# Minibinder edits against a Streptomyces DUF3223 protein

The target was a DUF3223 domain-containing protein from Streptomyces phaeochromogenes.

Target sequence: MAKVWVGTREFPSKASVTAEYQRILAKYPGDAAAVPAGSQRVTGSDDEAFIRDLIASHPDIVEKTGSGIDHFEVRHYDFGTRGVCLVRTDGTDIDVSLPWSVKHLPTTPPQ

Starting binder sequence: MTKEEAVKVLEKLKNMSDEEAADYILELMEDPESYLKFMKLYVDVVINHIPKEEKEKYYKIGELVFGGDSGPEHKKARKRMKEDRDKNQ

All structures and outcomes here are computed predictions of the interface, not laboratory measurements.

## Contacts around target W100 and F79

Round 1 made the edit M29→I in a binder loop, where the backbone of M29 hydrogen-bonded to target K103. With it in place, the binder was predicted to match the reference (the best design so far, initially the starting sequence). I29 kept the bond and also touched target W100. A backbone bond needs no particular side chain, which may explain the tolerance. The edit was not kept.

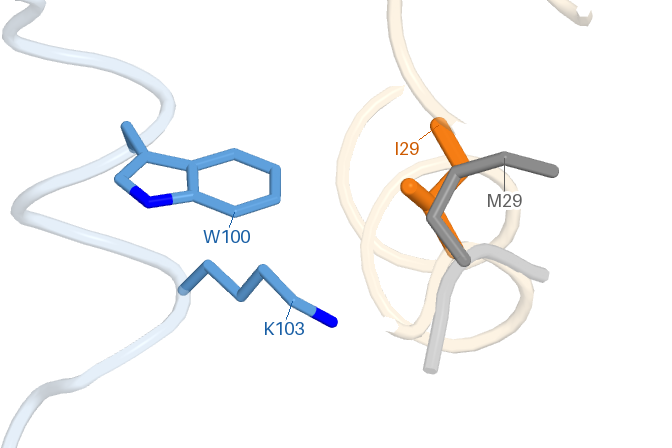
M29→I beside target W100 and K103, with the old side chain in gray, the new one in orange and target residues in blue. Throughout, dashed lines are the polar contacts of just the one model drawn; some don't hold up in repeat predictions, and the text doesn't count them.

Round 2 tested E63→Q in binder helix 4. E63 lay against target Y77, D78, F79 and T81, hydrogen-bonding to the backbone from D78 through T81 and to the T81 side chain. The edit decreased predicted affinity. Q63 still touched Y77, F79 and T81, but the hydrogen bonds vanished. A carboxylate accepts bonds from backbone NH groups well, which apparently outweighed any repulsion from nearby D78.

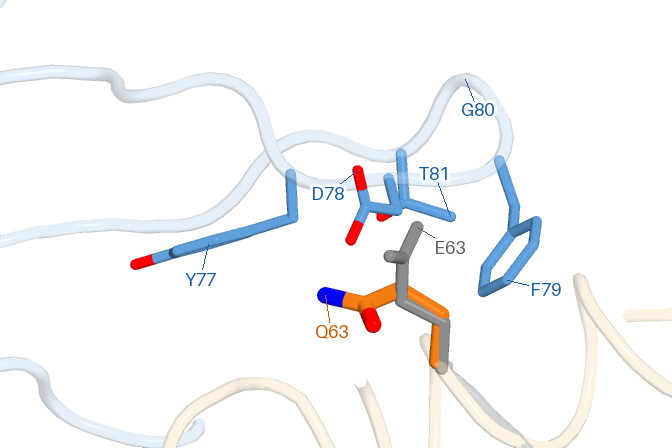
E63→Q beside target residues Y77 through T81.

Round 3 introduced K82→N in helix 5, where the lysine rested against target D78. As long as this edit was included, predicted binding tracked the reference closely. N82 touched target F79 instead, and the binder shifted, gaining helix 2 contacts while giving up some from helix 4. These changes may have offset each other, and the reference stayed unchanged.

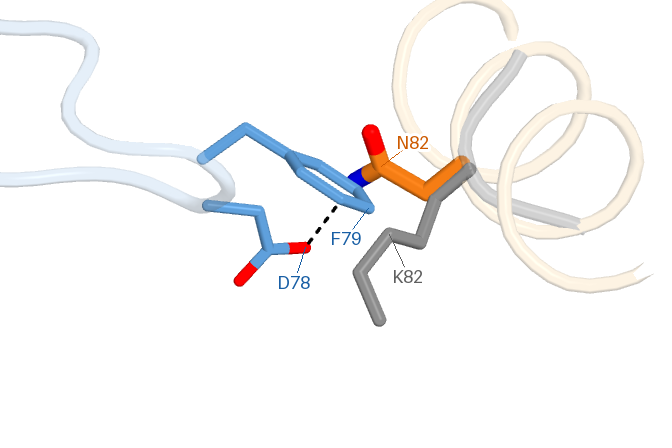
K82→N near target D78 and F79, with the old binder laid onto the new pose.

Round 4 combined E19→L in helix 2 with R85→V in helix 5. E19 grazed target Q22, while R85 lay against target F79 and hydrogen-bonded to the D78 backbone. Following these edits, the modelled complex was less stable. L19 only brushed target T18 and Q22, and V85 made no lasting contact. Valine's shorter reach was a plausible cause, although neither edit was tested alone.

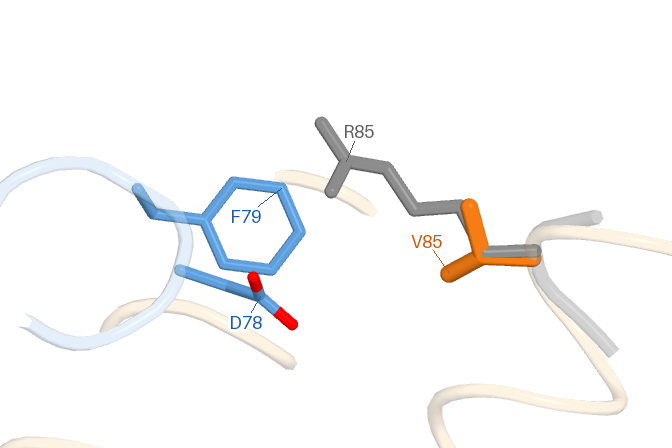
R85→V near target D78 and F79.

## Binder helix 4

Round 5 paired E63→M with L64→E, replacing the glutamate bonded to the target's D78–T81 backbone and a leucine that touched target T81. With both in place, the binder was predicted to underperform the reference. M63 touched F79 and T81 without hydrogen bonds, and binder E64 left T81 to bond with target Q22. This fitted a need for a carboxylate at position 63, though the second edit may have contributed.

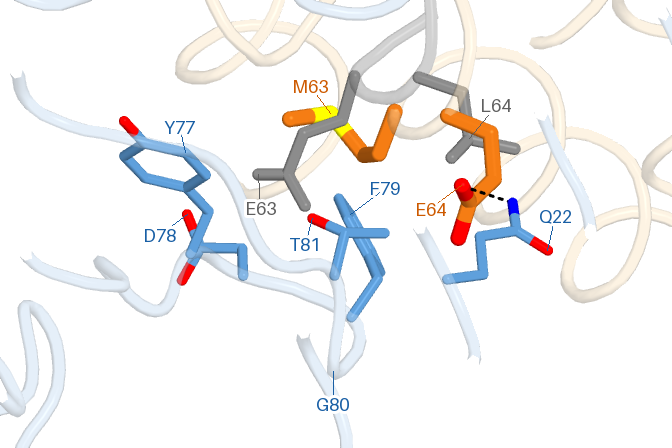
E63→M and L64→E with target Q22 and Y77 through T81.

Round 6 tested E56→R, reversing a charge that only skimmed target F79. Within the binder, this change lowered the computed affinity. R56 remained just as peripheral, and the binder's G68–D69 loop even gained hydrogen bonds to the target. The contacts did not explain the loss.

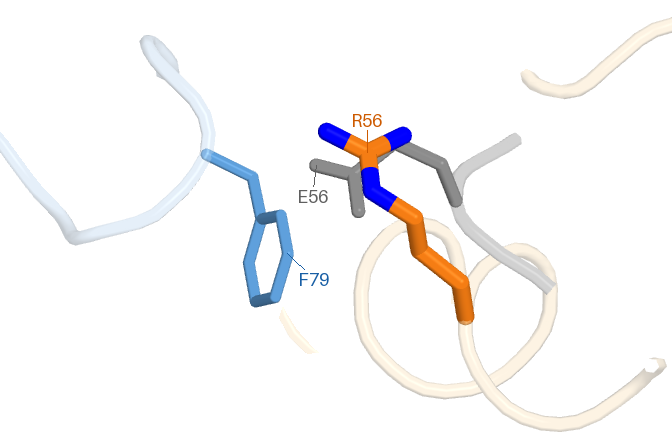
E56→R near target F79.

Round 7 made the edit K60→F, at a lysine lying against target T81. With phenylalanine included, the binder was expected to fall far short of the reference, and it could not be placed reliably on the target. Round 3 had lost the T81 contact without penalty, so the bulky, rigid ring may have been the greater problem.

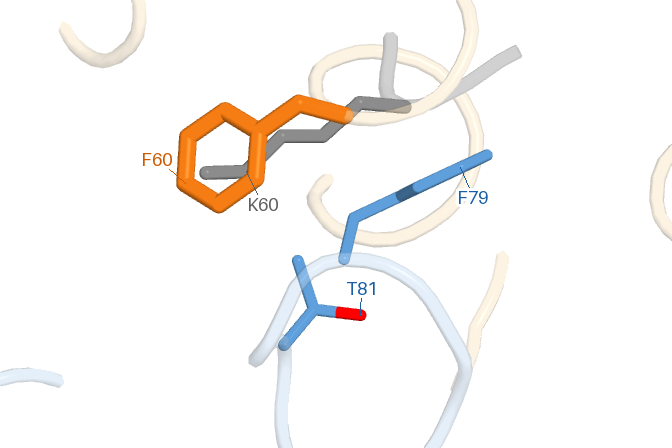
K60→F near target F79 and T81.

## Helix 2 and the interface margins

Round 8 combined L26→D in helix 2 with M81→F in helix 5. L26 sat against target P99 and W100, its backbone bonded to target K103, while binder M81 touched target F79. Following these edits, the complex was predicted to be far less stable, and no dependable binding arrangement emerged. A charge against nonpolar rings could be costly, as could extra bulk beside F79, but the effects were not separated.

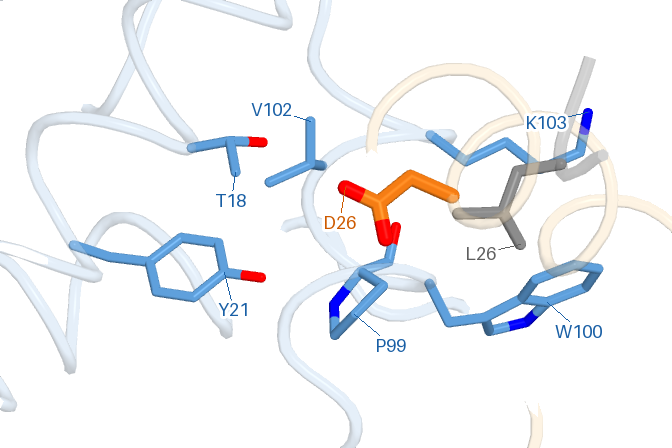
L26→D near target P99, W100 and K103, with the variant laid onto the earlier design's pose.

Round 9 tested L26→M at the same leucine beside target P99 and W100. With methionine in place, the binder appeared to match the reference in predicted binding. M26 retained both contacts and the backbone bond, and also lay against target K103. The site seemed to accept another nonpolar side chain of similar size, but L26 stayed in the reference.

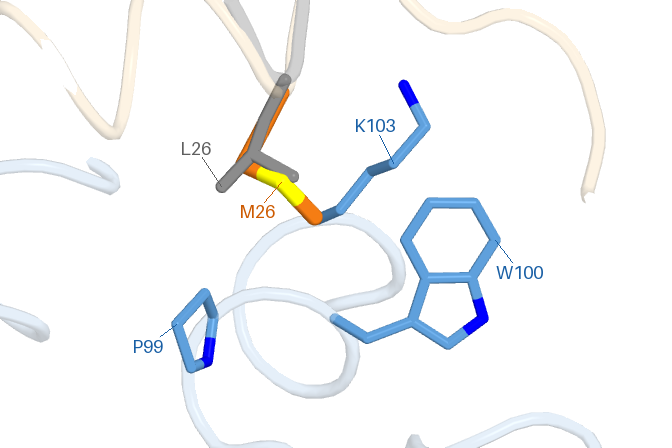
L26→M against target P99, W100 and K103.

Round 10 paired Y59→R in helix 4 with S70→T in the following loop. Y59 contacted target F79, and S70 lightly touched target D95. These changes sharply decreased predicted affinity and left the binder's placement uncertain. Losing an aromatic partner for F79 was one possible cause, and crowding the loop with a branched side chain was another.

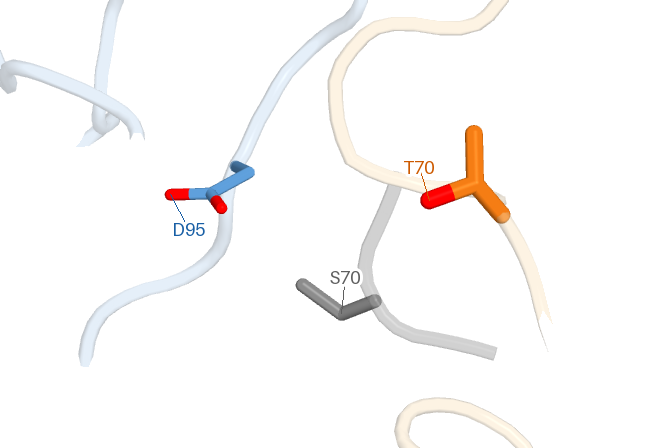
S70→T near target D95, with the variant laid onto the earlier design's pose.

Round 11 introduced D23→E in helix 2, where the aspartate grazed target A15 and T18. As long as this edit was included, the binder was predicted to outbind the reference, and the variant became the new reference. E23 made only faint contact with target K14 and A15. The longer acid may have approached K14 more favorably or suited the helix better, but no salt bridge appeared.

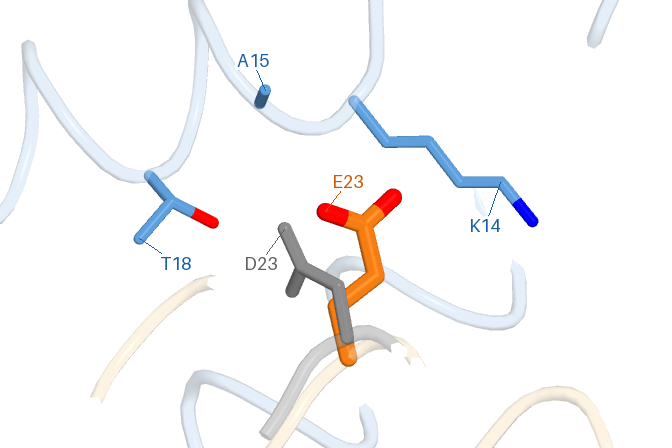
D23→E near target K14, A15 and T18.

Round 12 tested V65→T in helix 4, at a valine with no persistent target contact. Following the edit, the modelled complex was more stable, and T65 was carried forward alongside E23. The similarly shaped but more polar threonine just brushed target P99, while binder E19 lost its contact with target Q22. These small changes offered no clear explanation.

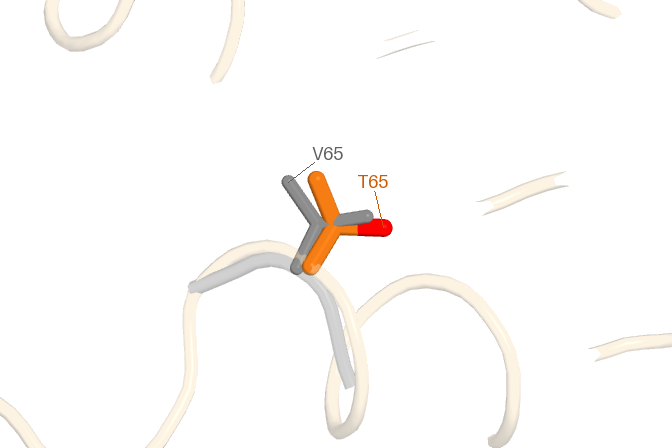
V65→T, with the old binder laid onto the new pose and no target residue close enough to be drawn.

## Helix 3, helix 5 and the loops

Round 13 made the edit R85→Y in helix 5. In this reference, R85 no longer held a consistent target contact. With tyrosine in place, the binder was predicted to bind far more weakly than the reference. Y85 lay against target F79, and binder K82 gained contact with target D78, so the contacts did not account for the drop.

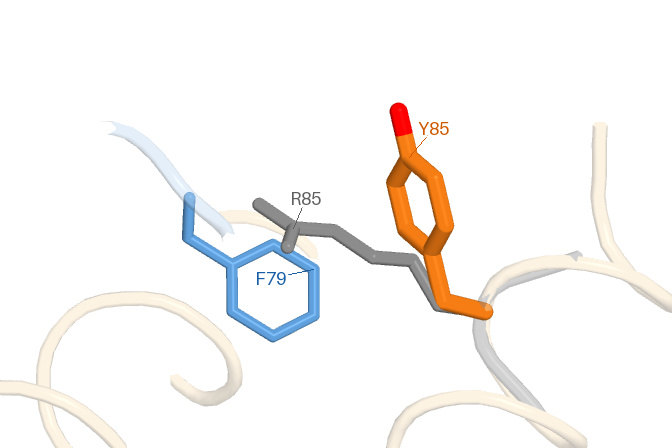
R85→Y near target F79, with the old binder laid onto the new pose.

Round 14 tested Y35→R in helix 3, where the tyrosine rested against target W100. The change decreased computed affinity. R35 still touched W100, but the binder moved. Its E30 gained a salt bridge to target K103 and its E19 a hydrogen bond to target Q22, while M29 lost its bond to K103 and E63 its packing with target T81. A flexible arginine probably positioned the binder less well than the aromatic ring.

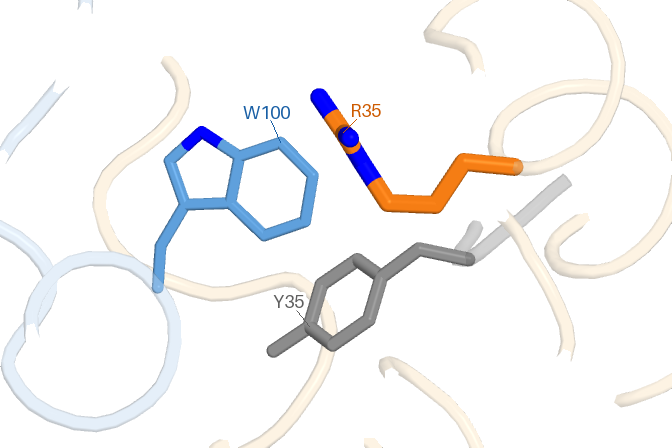
Y35→R against target W100.

Round 15 combined the loop edits D31→L and D69→E. D31 skimmed target W100. D69, which had bridged to target K64 in the starting design, now sat near the like charge of target D95. With both edits included, the binder was expected to outbind the reference, and both were kept.

L31 made no regular target contact. E69 formed a salt bridge with target K64, hydrogen-bonded to target H58 and the S97 backbone, and lay against S97. Binder G68 and S70 also gained bonds to the backbone of target V96 and D95, respectively. Glutamate's extra reach plausibly anchored the loop, although its effect was not isolated from that of L31.

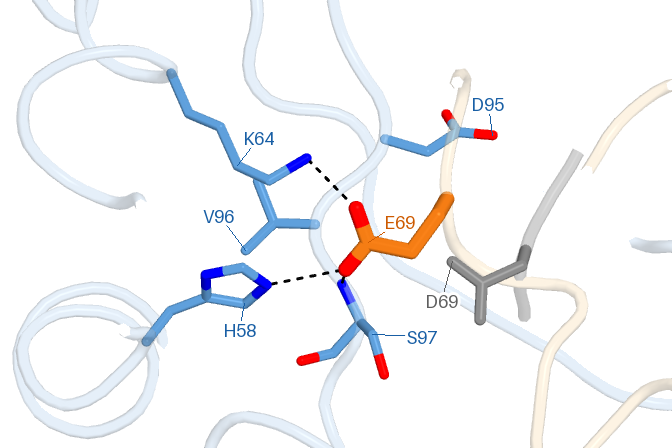
D69→E among target H58, K64, D95, V96 and S97.

Round 16 repeated Y35→R on the updated reference, where Y35 still contacted target W100. Following the edit, the complex was predicted to be far less stable. R35 touched W100 and binder K82 gained a salt bridge to target D78. However, binder G68 lost its backbone bonds to target V96 and S97, and E69 its bond to target H58. The tyrosine apparently helped keep this loop aligned with the target.

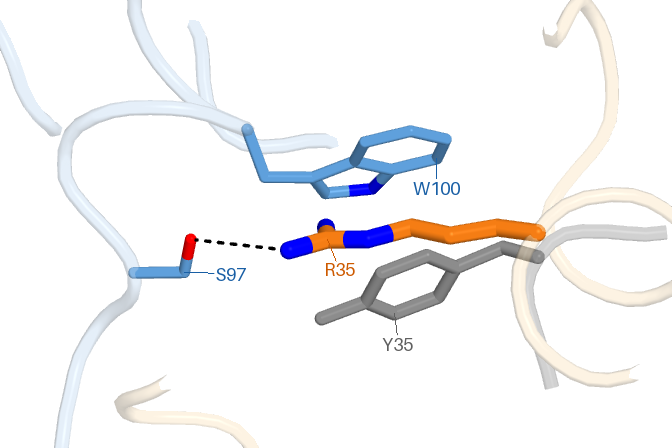
Y35→R with target S97 and W100.

Round 17 combined P32→D with Y35→R in helix 3. P32 had no sustained target contact, and Y35 lay against target W100. With both in place, the binder was predicted to underperform the reference by a wide margin. Neither new residue engaged the target, and binder E63 lost packing with target D78 and T81 and its bond to the G80 backbone. Given round 16, Y35→R alone could have explained the decline.

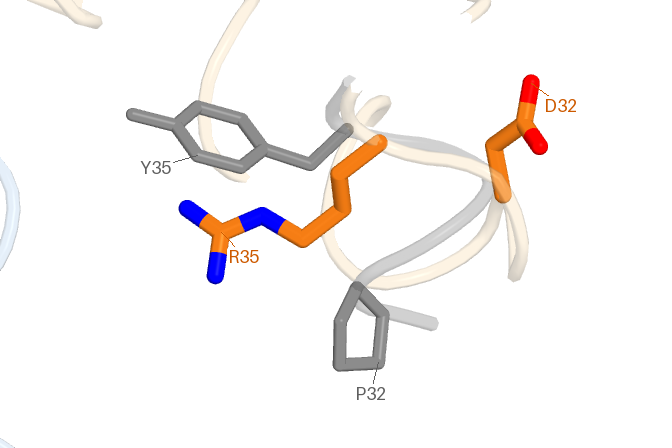
Y35→R and P32→D, with the old binder laid onto the new pose and no target residue close enough to be drawn.

Round 18 returned to R85→Y, with R85 once again touching target F79 and bonded to the D78 backbone. This time the change left predicted affinity about the same, and it was not kept. Y85 retained the F79 contact without the hydrogen bond. The contrast with round 13 suggested that tolerance here depended on the rest of the binder, perhaps on the anchoring of the E69 loop.

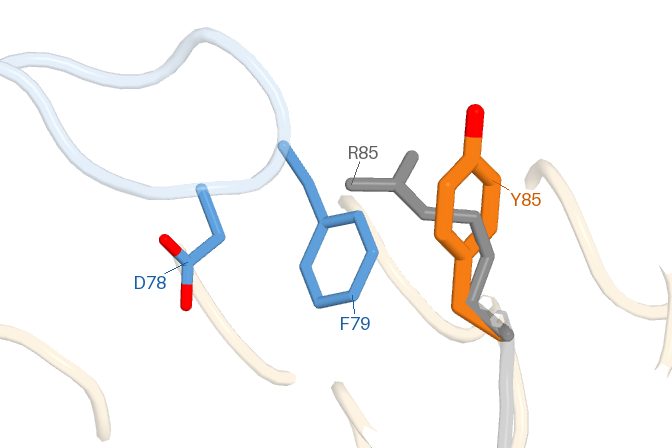
R85→Y beside target D78 and F79.

## The resulting complex

The best design came from round 15 and carried D23→E, D31→L, V65→T and D69→E. It was predicted to bind far better than the starting design, and its interface was modelled with confidence.

Final binder sequence: MTKEEAVKVLEKLKNMSDEEAAEYILELMELPESYLKFMKLYVDVVINHIPKEEKEKYYKIGELTFGGESGPEHKKARKRMKEDRDKNQ

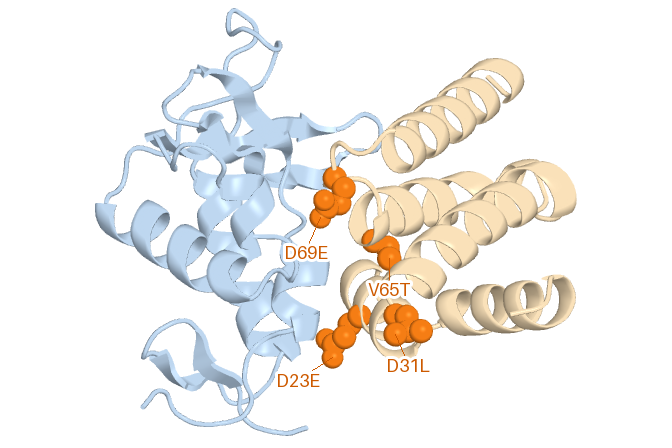
The whole final complex, with the target in pale blue, the binder in pale orange and side chains that differ from the start as orange spheres.

## What the target wants

The predictions favored glutamate at binder position 63, bonded to the target's D78–T81 backbone. Binder Y59, K60, L64, M81, K82 and R85 surrounded that anchor, with largely aromatic and aliphatic packing against target F79 and T81. At target P99 and W100, they favored leucine or methionine at position 26 and tyrosine at 35, supported by backbone bonds to target K103 and a salt bridge from binder E27 to target K14.

The preferred design also had glutamate at 69, reaching target H58, K64 and S97, with binder G68 and S70 bonded along the target's D95–S97 backbone. E69 arrived together with L31. E23 and T65 each helped despite making little contact.

The predictions argued against glutamine at 63, arginine at 35 or 56, and phenylalanine at 60, while tyrosine at 85 was neutral at best. The pairs E19→L with R85→V, E63→M with L64→E, L26→D with M81→F, and Y59→R with S70→T were also disfavored, as was P32→D with Y35→R. Added contacts alone were a poor guide to predicted affinity.